# Editing a minibinder against chorismate mutase

The target is chorismate mutase from Pseudomonadota.

Target sequence: MTRAIDNVQHCTTMQDVRRYIDALDDVLVPLLVQRTGYMTQAARIKQDPSQVRDEERIEAIVARVRASAALHGGAPDVMEAIYRSLMEHSIAHEHQEFARLRAPQGEQV

Starting binder: NPAIRRSRRRLKALQESLAYAQKWLKRFEKNGKPSYDLQELRQTIAILKKGIKEEKAELARLLAAQ

Modelled complex:
């Protein structure tokens, strides 16, 4: 099993640390943009706004990301906190997308 | 021994994550409906149990070599 923590390079300067973090963020942000795109898909498929927030789904995601963090040698509590914030923003975005897709004036393609 | 400390830390994180996943599985199973999320939660639990078994074996190996 290859743990993500084992891929962390030894750094001797803060410049190296920042360079590695910035490179990781360059990978992470496009993936998060893709994830956000699925909020639009979910908003299109759901029948009404009461379906946007799903507590069973939220807790299943948290359990999954905690497990992944632990298996990769990370900190599950830290990953949970990040993902709860991510999901709150994703839910808010999905509500905005739900309304946008059903706006009377400019139903966008 | 740093290797032993790292292994114990990983094992603790896995065990705490398992307890979390098991708690939510119990709470949601009371709803009675099969769902994608319940299936994913069961899969998460299985992966954690396997990871715990593997980490316990690694810790035992490290202790025997001490």
């Amino acid at each position: 099993m290859t743990r993500a923590i084992d891929n962390v390079q030894h750094c001797t300067t803060m410049q190296d640390v920042r360079r590695y973090i910035d490179a990781l963020d360059d990978v992470l942000v496009p993936l998060l943009v893709q994830r956000t795109g699925y909020m639009t898909q979910a908003a299109r498929i759901k029948q009404d706004p009461s379906q946007v927030r799903d507590e069973e789904r939220i807790e299943a995601i948290v359990a999954r990301v905690r497990a992944s963090a632990a298996l990769h040698g990370g900190a599950p509590d830290v990953m949970e906190a990040i993902y709860r914030s991510l999901m709150e923003h994703s839910i808010a975005h999905e509500h905005q997308e739900f309304a946008r897709l059903r706006a009377p004036q400019g139903e966008q393609v | 021994n740093p290797a032993i400390r790292r292994s114990r830390r990983r094992l603790k994180a896995l065990q705490e994550s398992l307890a979390y996943a098991q708690k939510w599985l119990k709470r949601f199973e009371k709803n009675g409906k099969p769902s994608y999320d319940l299936q994913e939660l069961r899969q998460t639990i299985a992966i954690l149990k396997k990871g715990i078994k593997e980490e316990k074996a690694e810790l035992a190996r490290l202790l025997a070599a001490q």

All structures and binding effects here are computed predictions, and experiments might show something different.

## 1. S35A

S35A is expected to reduce affinity sharply. Binder S35, at the start of helix 2, has no stable contact with the target, yet with alanine the binder cannot be placed with confidence. Serine often caps the start of a helix, so the lost hydroxyl may support the binder's own shape. The starting sequence remains the working design.

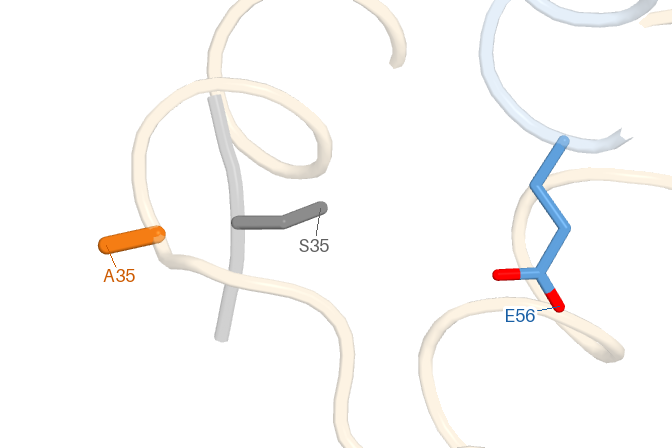
S35A near target E56, with the old side chain in gray, the new one in orange and the target in blue. Here and below, any dashes link polar atoms that lie close in one sampled model; the text goes by what most predictions agree on, which may be fewer bonds.

## 2. L14M

L14M leaves predicted affinity about the same. On helix 1, leucine rests against target A70 and L71, while methionine reaches only A70. New contacts from binder R10 to target G73 and binder A13 to target A70 may make up the difference. The working design keeps L14.

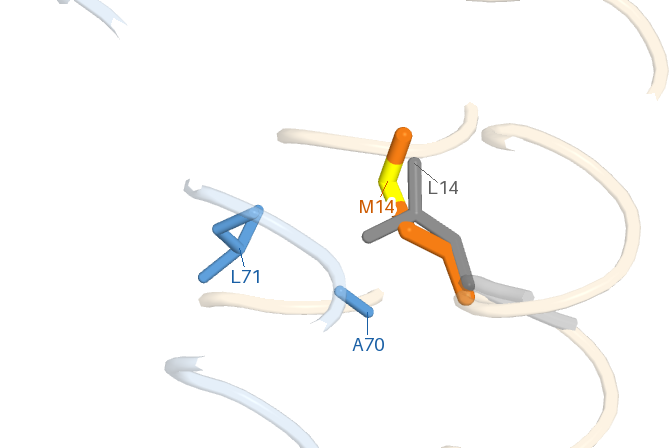
L14M beside target A70 and L71.

## 3. R9K, F28N, S35A and L38N

With R9K, F28N, S35A and L38N together, the variant is predicted to bind far worse. Of the four original residues, only F28 consistently touches the target, at E56 and E59. The new complex is too uncertain for its contacts to be read. S35A does similar damage alone and could be sufficient here, so little can be learned about the other edits. None is kept.

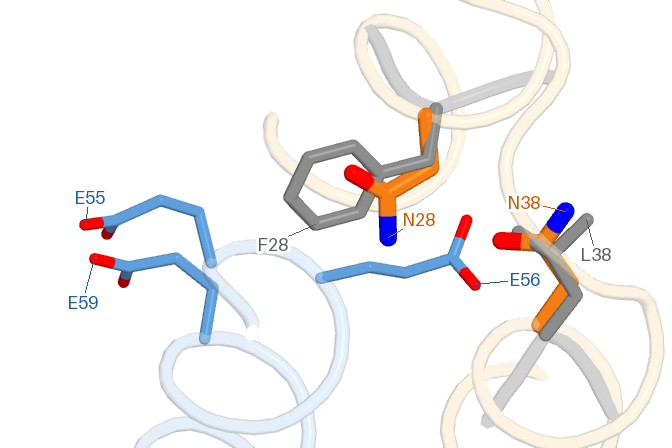
F28N and L38N, with the variant overlaid on the earlier pose and target E55, E56 and E59 shown.

## 4. Q43E

Q43E has little effect on predicted binding. Neither side chain at this helix 2 position makes a lasting contact with the target, so the added negative charge has no evident partner there. Q43 stays.

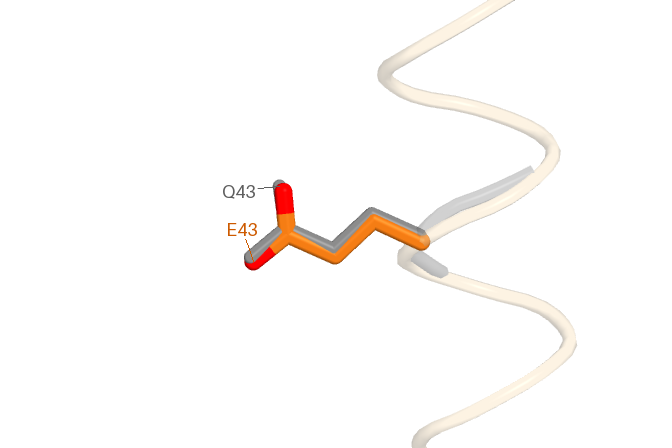
Q43E, with no target residue near enough to show.

## 5. S17D

The S17D variant is predicted to bind worse. Serine on helix 1 lies against target R66. Aspartate keeps that contact, forms a salt bridge with R66 and reaches target P76, but binder R10 and A13 lose their packing against target R3 and P76, respectively. The new charge pair apparently does not repay the disturbance along the helix, and the edit is dropped.

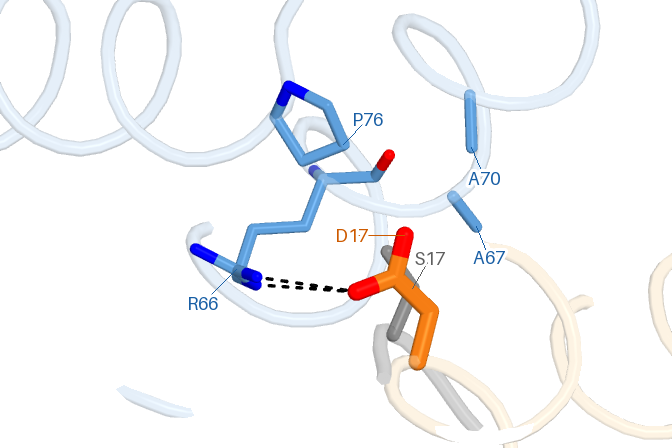
S17D among target R66, A67, A70 and P76.

## 6. Y20F

Y20F is expected to enhance affinity. The tyrosine on helix 1 lies across target V62, A63 and R66 and hydrogen bonds to target E59 and R84. Phenylalanine gives up those bonds but preserves the ring contacts, and binder F28 now also touches target E55.

The ring seems to be what this patch needs. A partly buried hydroxyl must shed water, and its hydrogen bonds may not cover that cost. Y20F enters the working design.

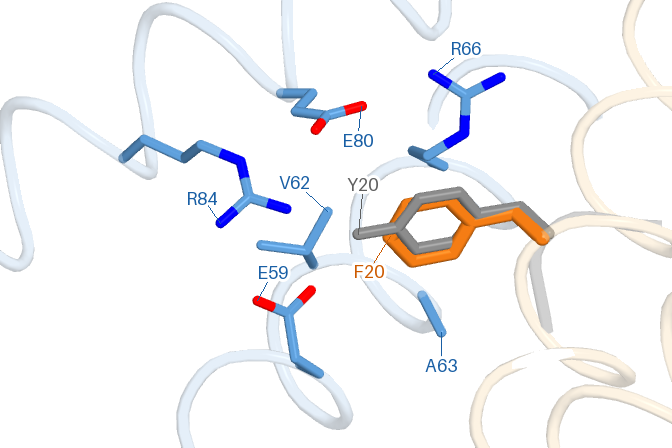
Y20F with target E59, V62, A63, R66, E80 and R84.

## 7. R10W

Predicted binding is worse with R10W. The arginine, early in helix 1, touches target R3 despite their like charges. Tryptophan removes that repulsion, contacts target R3, I5 and G73, and hydrogen bonds to the G73 backbone. Farther along the helix, binder F28 loses target E55. The local gains offer no clear explanation for the decline, and R10 is retained.

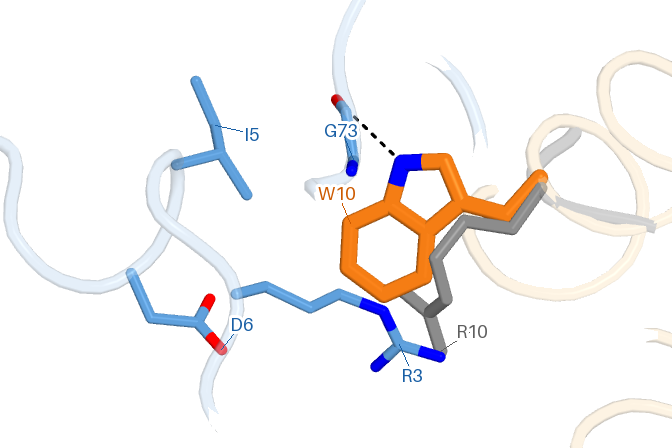
R10W near target R3, I5, D6 and G73.

## 8. F28N

F28N is expected to reduce affinity greatly. Phenylalanine, late in helix 1, spans target E55, E56 and E59, whereas the smaller asparagine touches only E56. Hydrogen bonds from binder W24 to target E59 and binder S35 to target E56 also disappear, although binder S17 gains one to the backbone of target R66. In this working design, the ring appears to steady its end of the interface, and it stays.

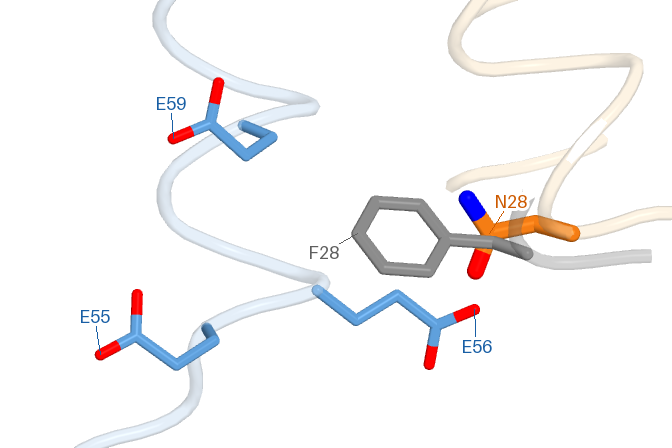
F28N beside target E55, E56 and E59.

## 9. R10Y, F20Y, A21G and L48M

Combining R10Y, F20Y, A21G and L48M gives a variant predicted to bind worse. Binder Y10 touches target R3 and G73, and Y20 regains its hydrogen bonds to target E59 and R84. Like the residues they replace, G21 only grazes target A63 and M48 meets target A67. Binder E55 gains a salt bridge to target R3, but binder F28 loses target E55 and E59, and binder S35 loses its bond to target E56.

Undoing Y20F plausibly contributes, and glycine may loosen helix 1, but the effects cannot be separated. All four edits are set aside.

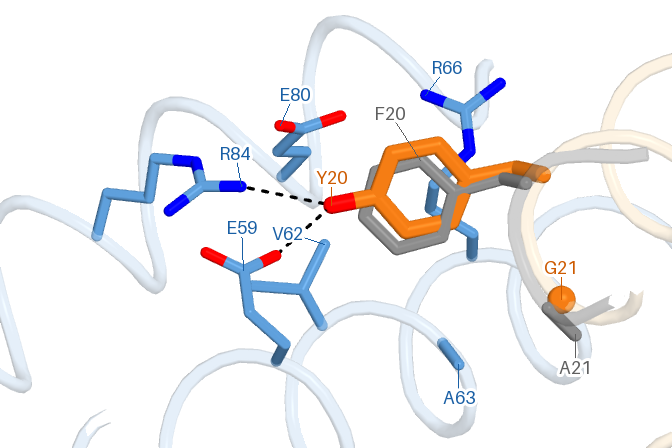
F20Y and A21G with target E59, V62, A63, R66, E80 and R84.

## 10. T44Y

A large loss of affinity is predicted for T44Y. Threonine on helix 2 only brushes target A63, R64 and A67, while tyrosine presses against R64 and A67. Binder S17 and N31 gain hydrogen bonds to the target, but binder W24 and S35 lose theirs, and binder F28 loses target E55. The ring may be too bulky for this gap, shifting how the binder sits. The edit is not kept.

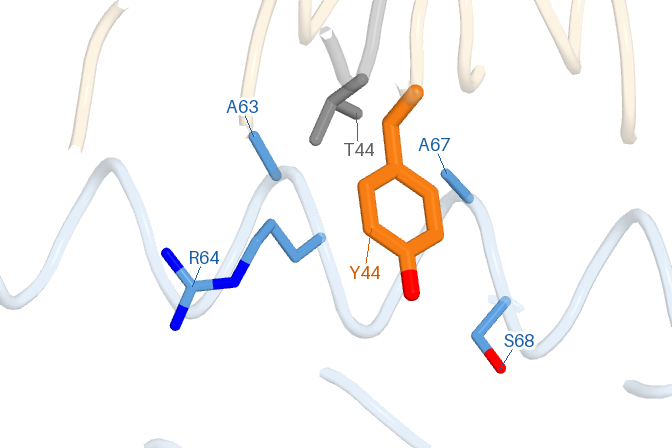
T44Y facing target A63, R64, A67 and S68.

## 11. L41I

The L41I variant is predicted to bind about as well as the working design. Both isomers reach from helix 2 to target A60, suggesting that either shape covers this small nonpolar spot. Binder F28 loses its contact with target E55 at no evident cost. L41 is left in place.

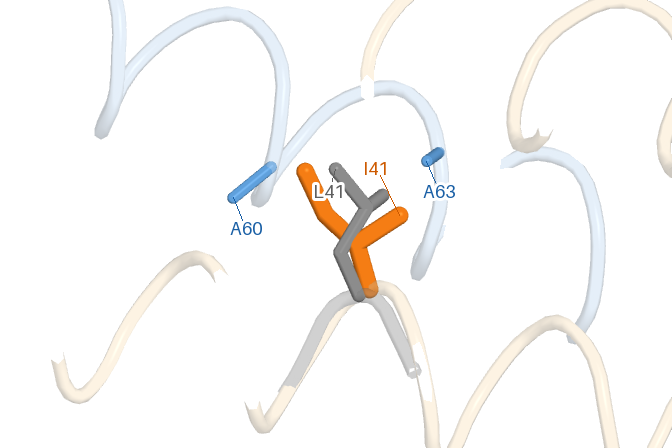
L41I next to target A60 and A63.

## 12. A21M

A21M is expected to reduce affinity severely. Alanine on helix 1 makes only glancing contact with target A63, and with methionine no reliable arrangement of the complex emerges. There is probably too little room for a long side chain where the helices approach each other. The working design keeps A21.

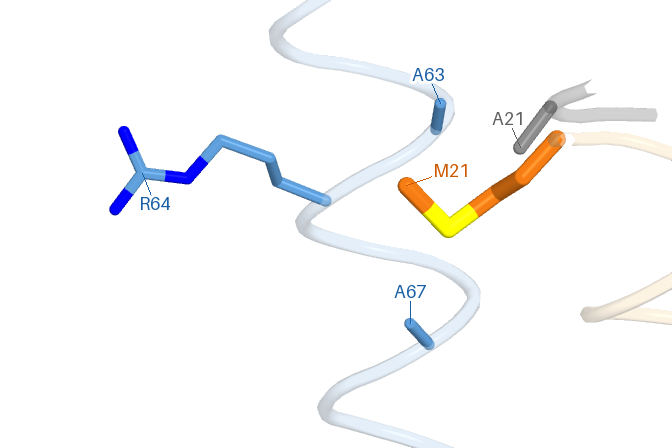
A21M with target A63, R64 and A67.

## 13. F28N, L41I, T44I and L48M

Together, F28N, L41I, T44I and L48M are expected to enhance affinity. On helix 2, I44 sits against target A67, which threonine only skimmed, while I41 and M48 maintain the contacts with target A60 and A67. On helix 1, N28 covers less surface than phenylalanine but hydrogen bonds to target E56. Binder W24 switches its hydrogen bonding from target E59 to the side chain and backbone of target E56, and binder S35 loses its bond there. Binder S17 gains a bond to the backbone of target R66.

F28N alone is strongly unfavorable in the predictions and L41I alone is neutral, so context matters. Repacking around target A67 may position N28 and W24 to engage target E56, but no variant isolates T44I or L48M. All four edits join the working design.

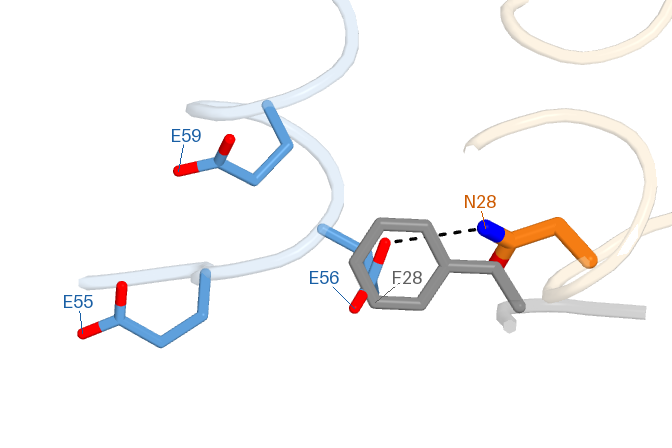
F28N from the combined variant, with target E55, E56 and E59.

## 14. I41M

With I41M, the binder is predicted to bind worse. Isoleucine contacts target A60, and methionine extends to target A63 as well. Binder I44 picks up target R64, while binder D37 loses target A60. The longer, more flexible chain may nudge helix 2 or cost more to hold still. I41 stays.

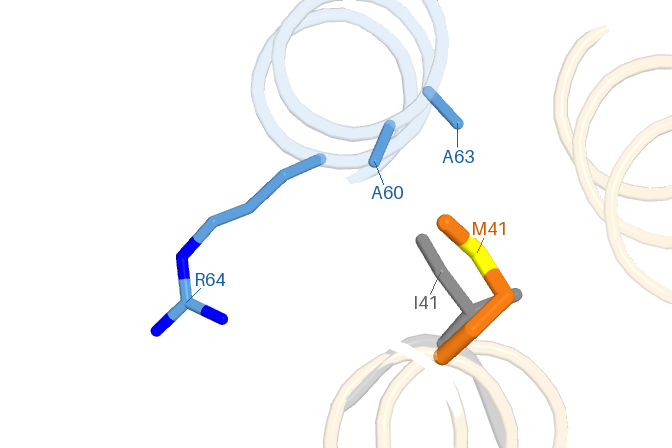
I41M beside target A60, A63 and R64.

## 15. L14V

L14V makes no appreciable difference to predicted affinity. Valine touches target A70 and L71 just as leucine does. Taken with L14M, this suggests that the site accepts nonpolar side chains of several sizes. The working design is unchanged.

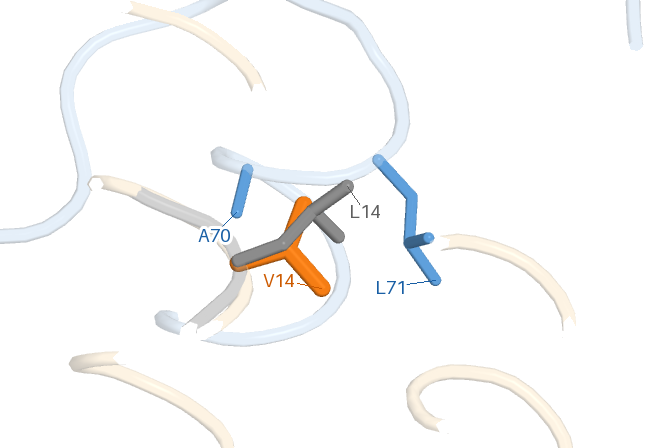
L14V against target A70 and L71.

## 16. R6K

Predicted binding holds steady with R6K. The edit preserves a positive charge near the start of helix 1, where neither residue has a persistent partner on the target. It is not carried forward.

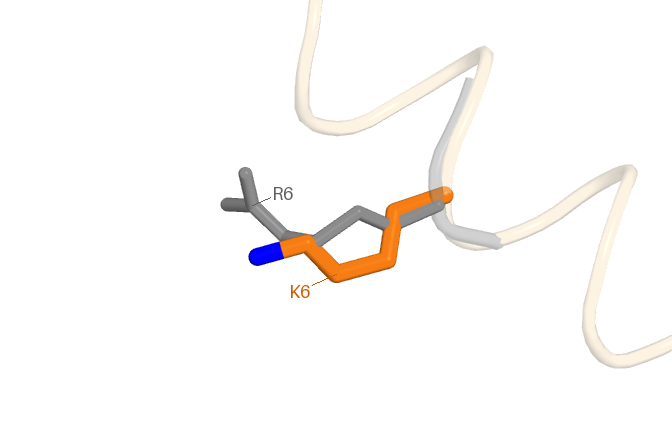
R6K, with no target residue within drawing range.

## 17. S17T

The S17T variant is predicted to bind much worse. Threonine still touches target R66 and adds target A67, but lacks serine's hydrogen bond to the R66 backbone. Binder F20, I44 and M48 gain contacts, while binder R10 loses its packing on target R3 and binder L14 loses target A70 and L71. As with aspartate, a slightly larger side chain seems to unseat the early part of helix 1. S17 is retained.

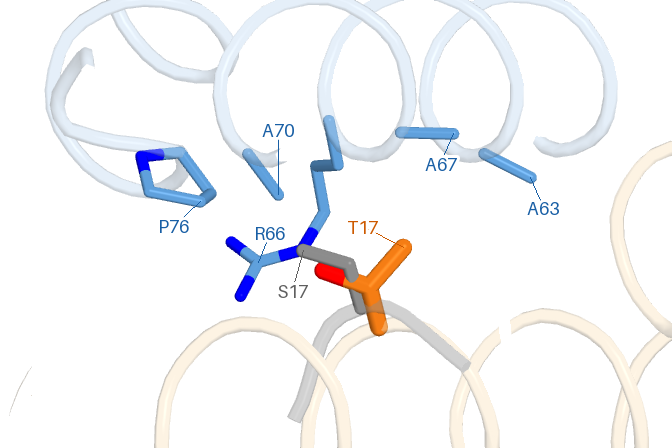
S17T among target A63, R66, A67, A70 and P76.

## 18. Q43E

In the current working design, Q43E again leaves predicted affinity essentially unchanged. Even with helix 2 edited around it, neither glutamine nor glutamate engages the target consistently. Q43 remains.

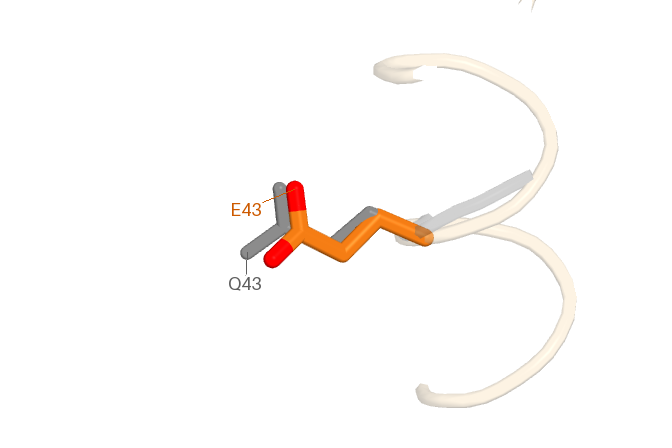
Q43E, with no target residue close enough to appear.

## 19. P34T

P34T is expected to enhance affinity. Proline, in the loop between the binder's helices, has no regular contact with the target, and threonine only grazes target E56. The salt bridge from binder E40 to target R64 is lost. These contacts do not explain the gain, though a less constrained loop might let the helices settle better. The edit is kept.

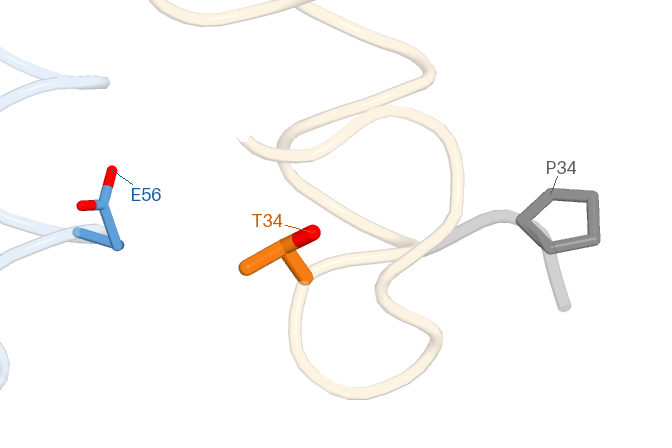
P34T near target E56, with the previous binder overlaid on the new pose.

## The final design

The best design carries Y20F, F28N, P34T, L41I, T44I and L48M. It is predicted to bind far better than the starting binder, and its interface is modelled with confidence.

Final binder: NPAIRRSRRRLKALQESLAFAQKWLKRNEKNGKTSYDLQEIRQIIAIMKKGIKEEKAELARLLAAQ

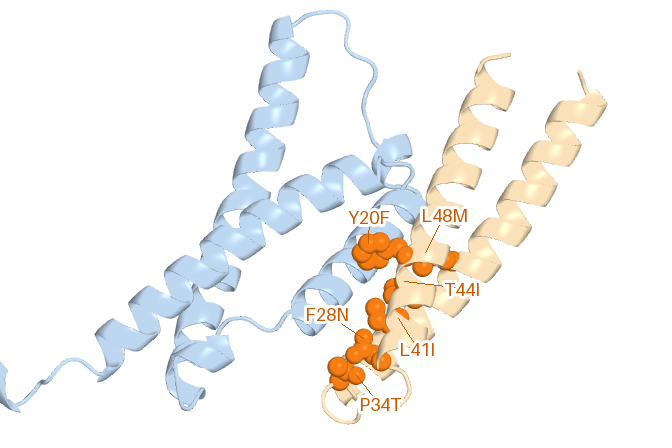
The final complex, with the target in pale blue, the binder in pale orange and the side chains that differ from the start as orange spheres.

## What this target wants from a binder

The predictions favor closely fitted nonpolar side chains along the target helix that carries A60, A63, A67, A70 and L71. On binder helix 1, phenylalanine is preferred to tyrosine at position 20, over target V62, A63 and R66. Position 17 favors serine, position 21 favors alanine, and position 14 accepts leucine, valine or methionine. On helix 2, the favored set is I41 against target A60, with I44 and M48 against target A67 and the unedited I47 against target L71.

The other end of the modelled interface is more polar. Binder W24 and N28 hydrogen bond to target E56, binder R27 forms a salt bridge with it, and binder D37 pairs with target R57. N28 is favored only in company with the helix 2 edits. Nearby in the binder, the predictions prefer threonine to proline at position 34 and serine to alanine at position 35.

The predictions argue against extra bulk at binder positions 17 and 21, tyrosine at 44, methionine at 41 and tryptophan at 10. Several of these edits add local contacts yet lower predicted affinity, so a new contact needs to be judged alongside what happens across the rest of the interface.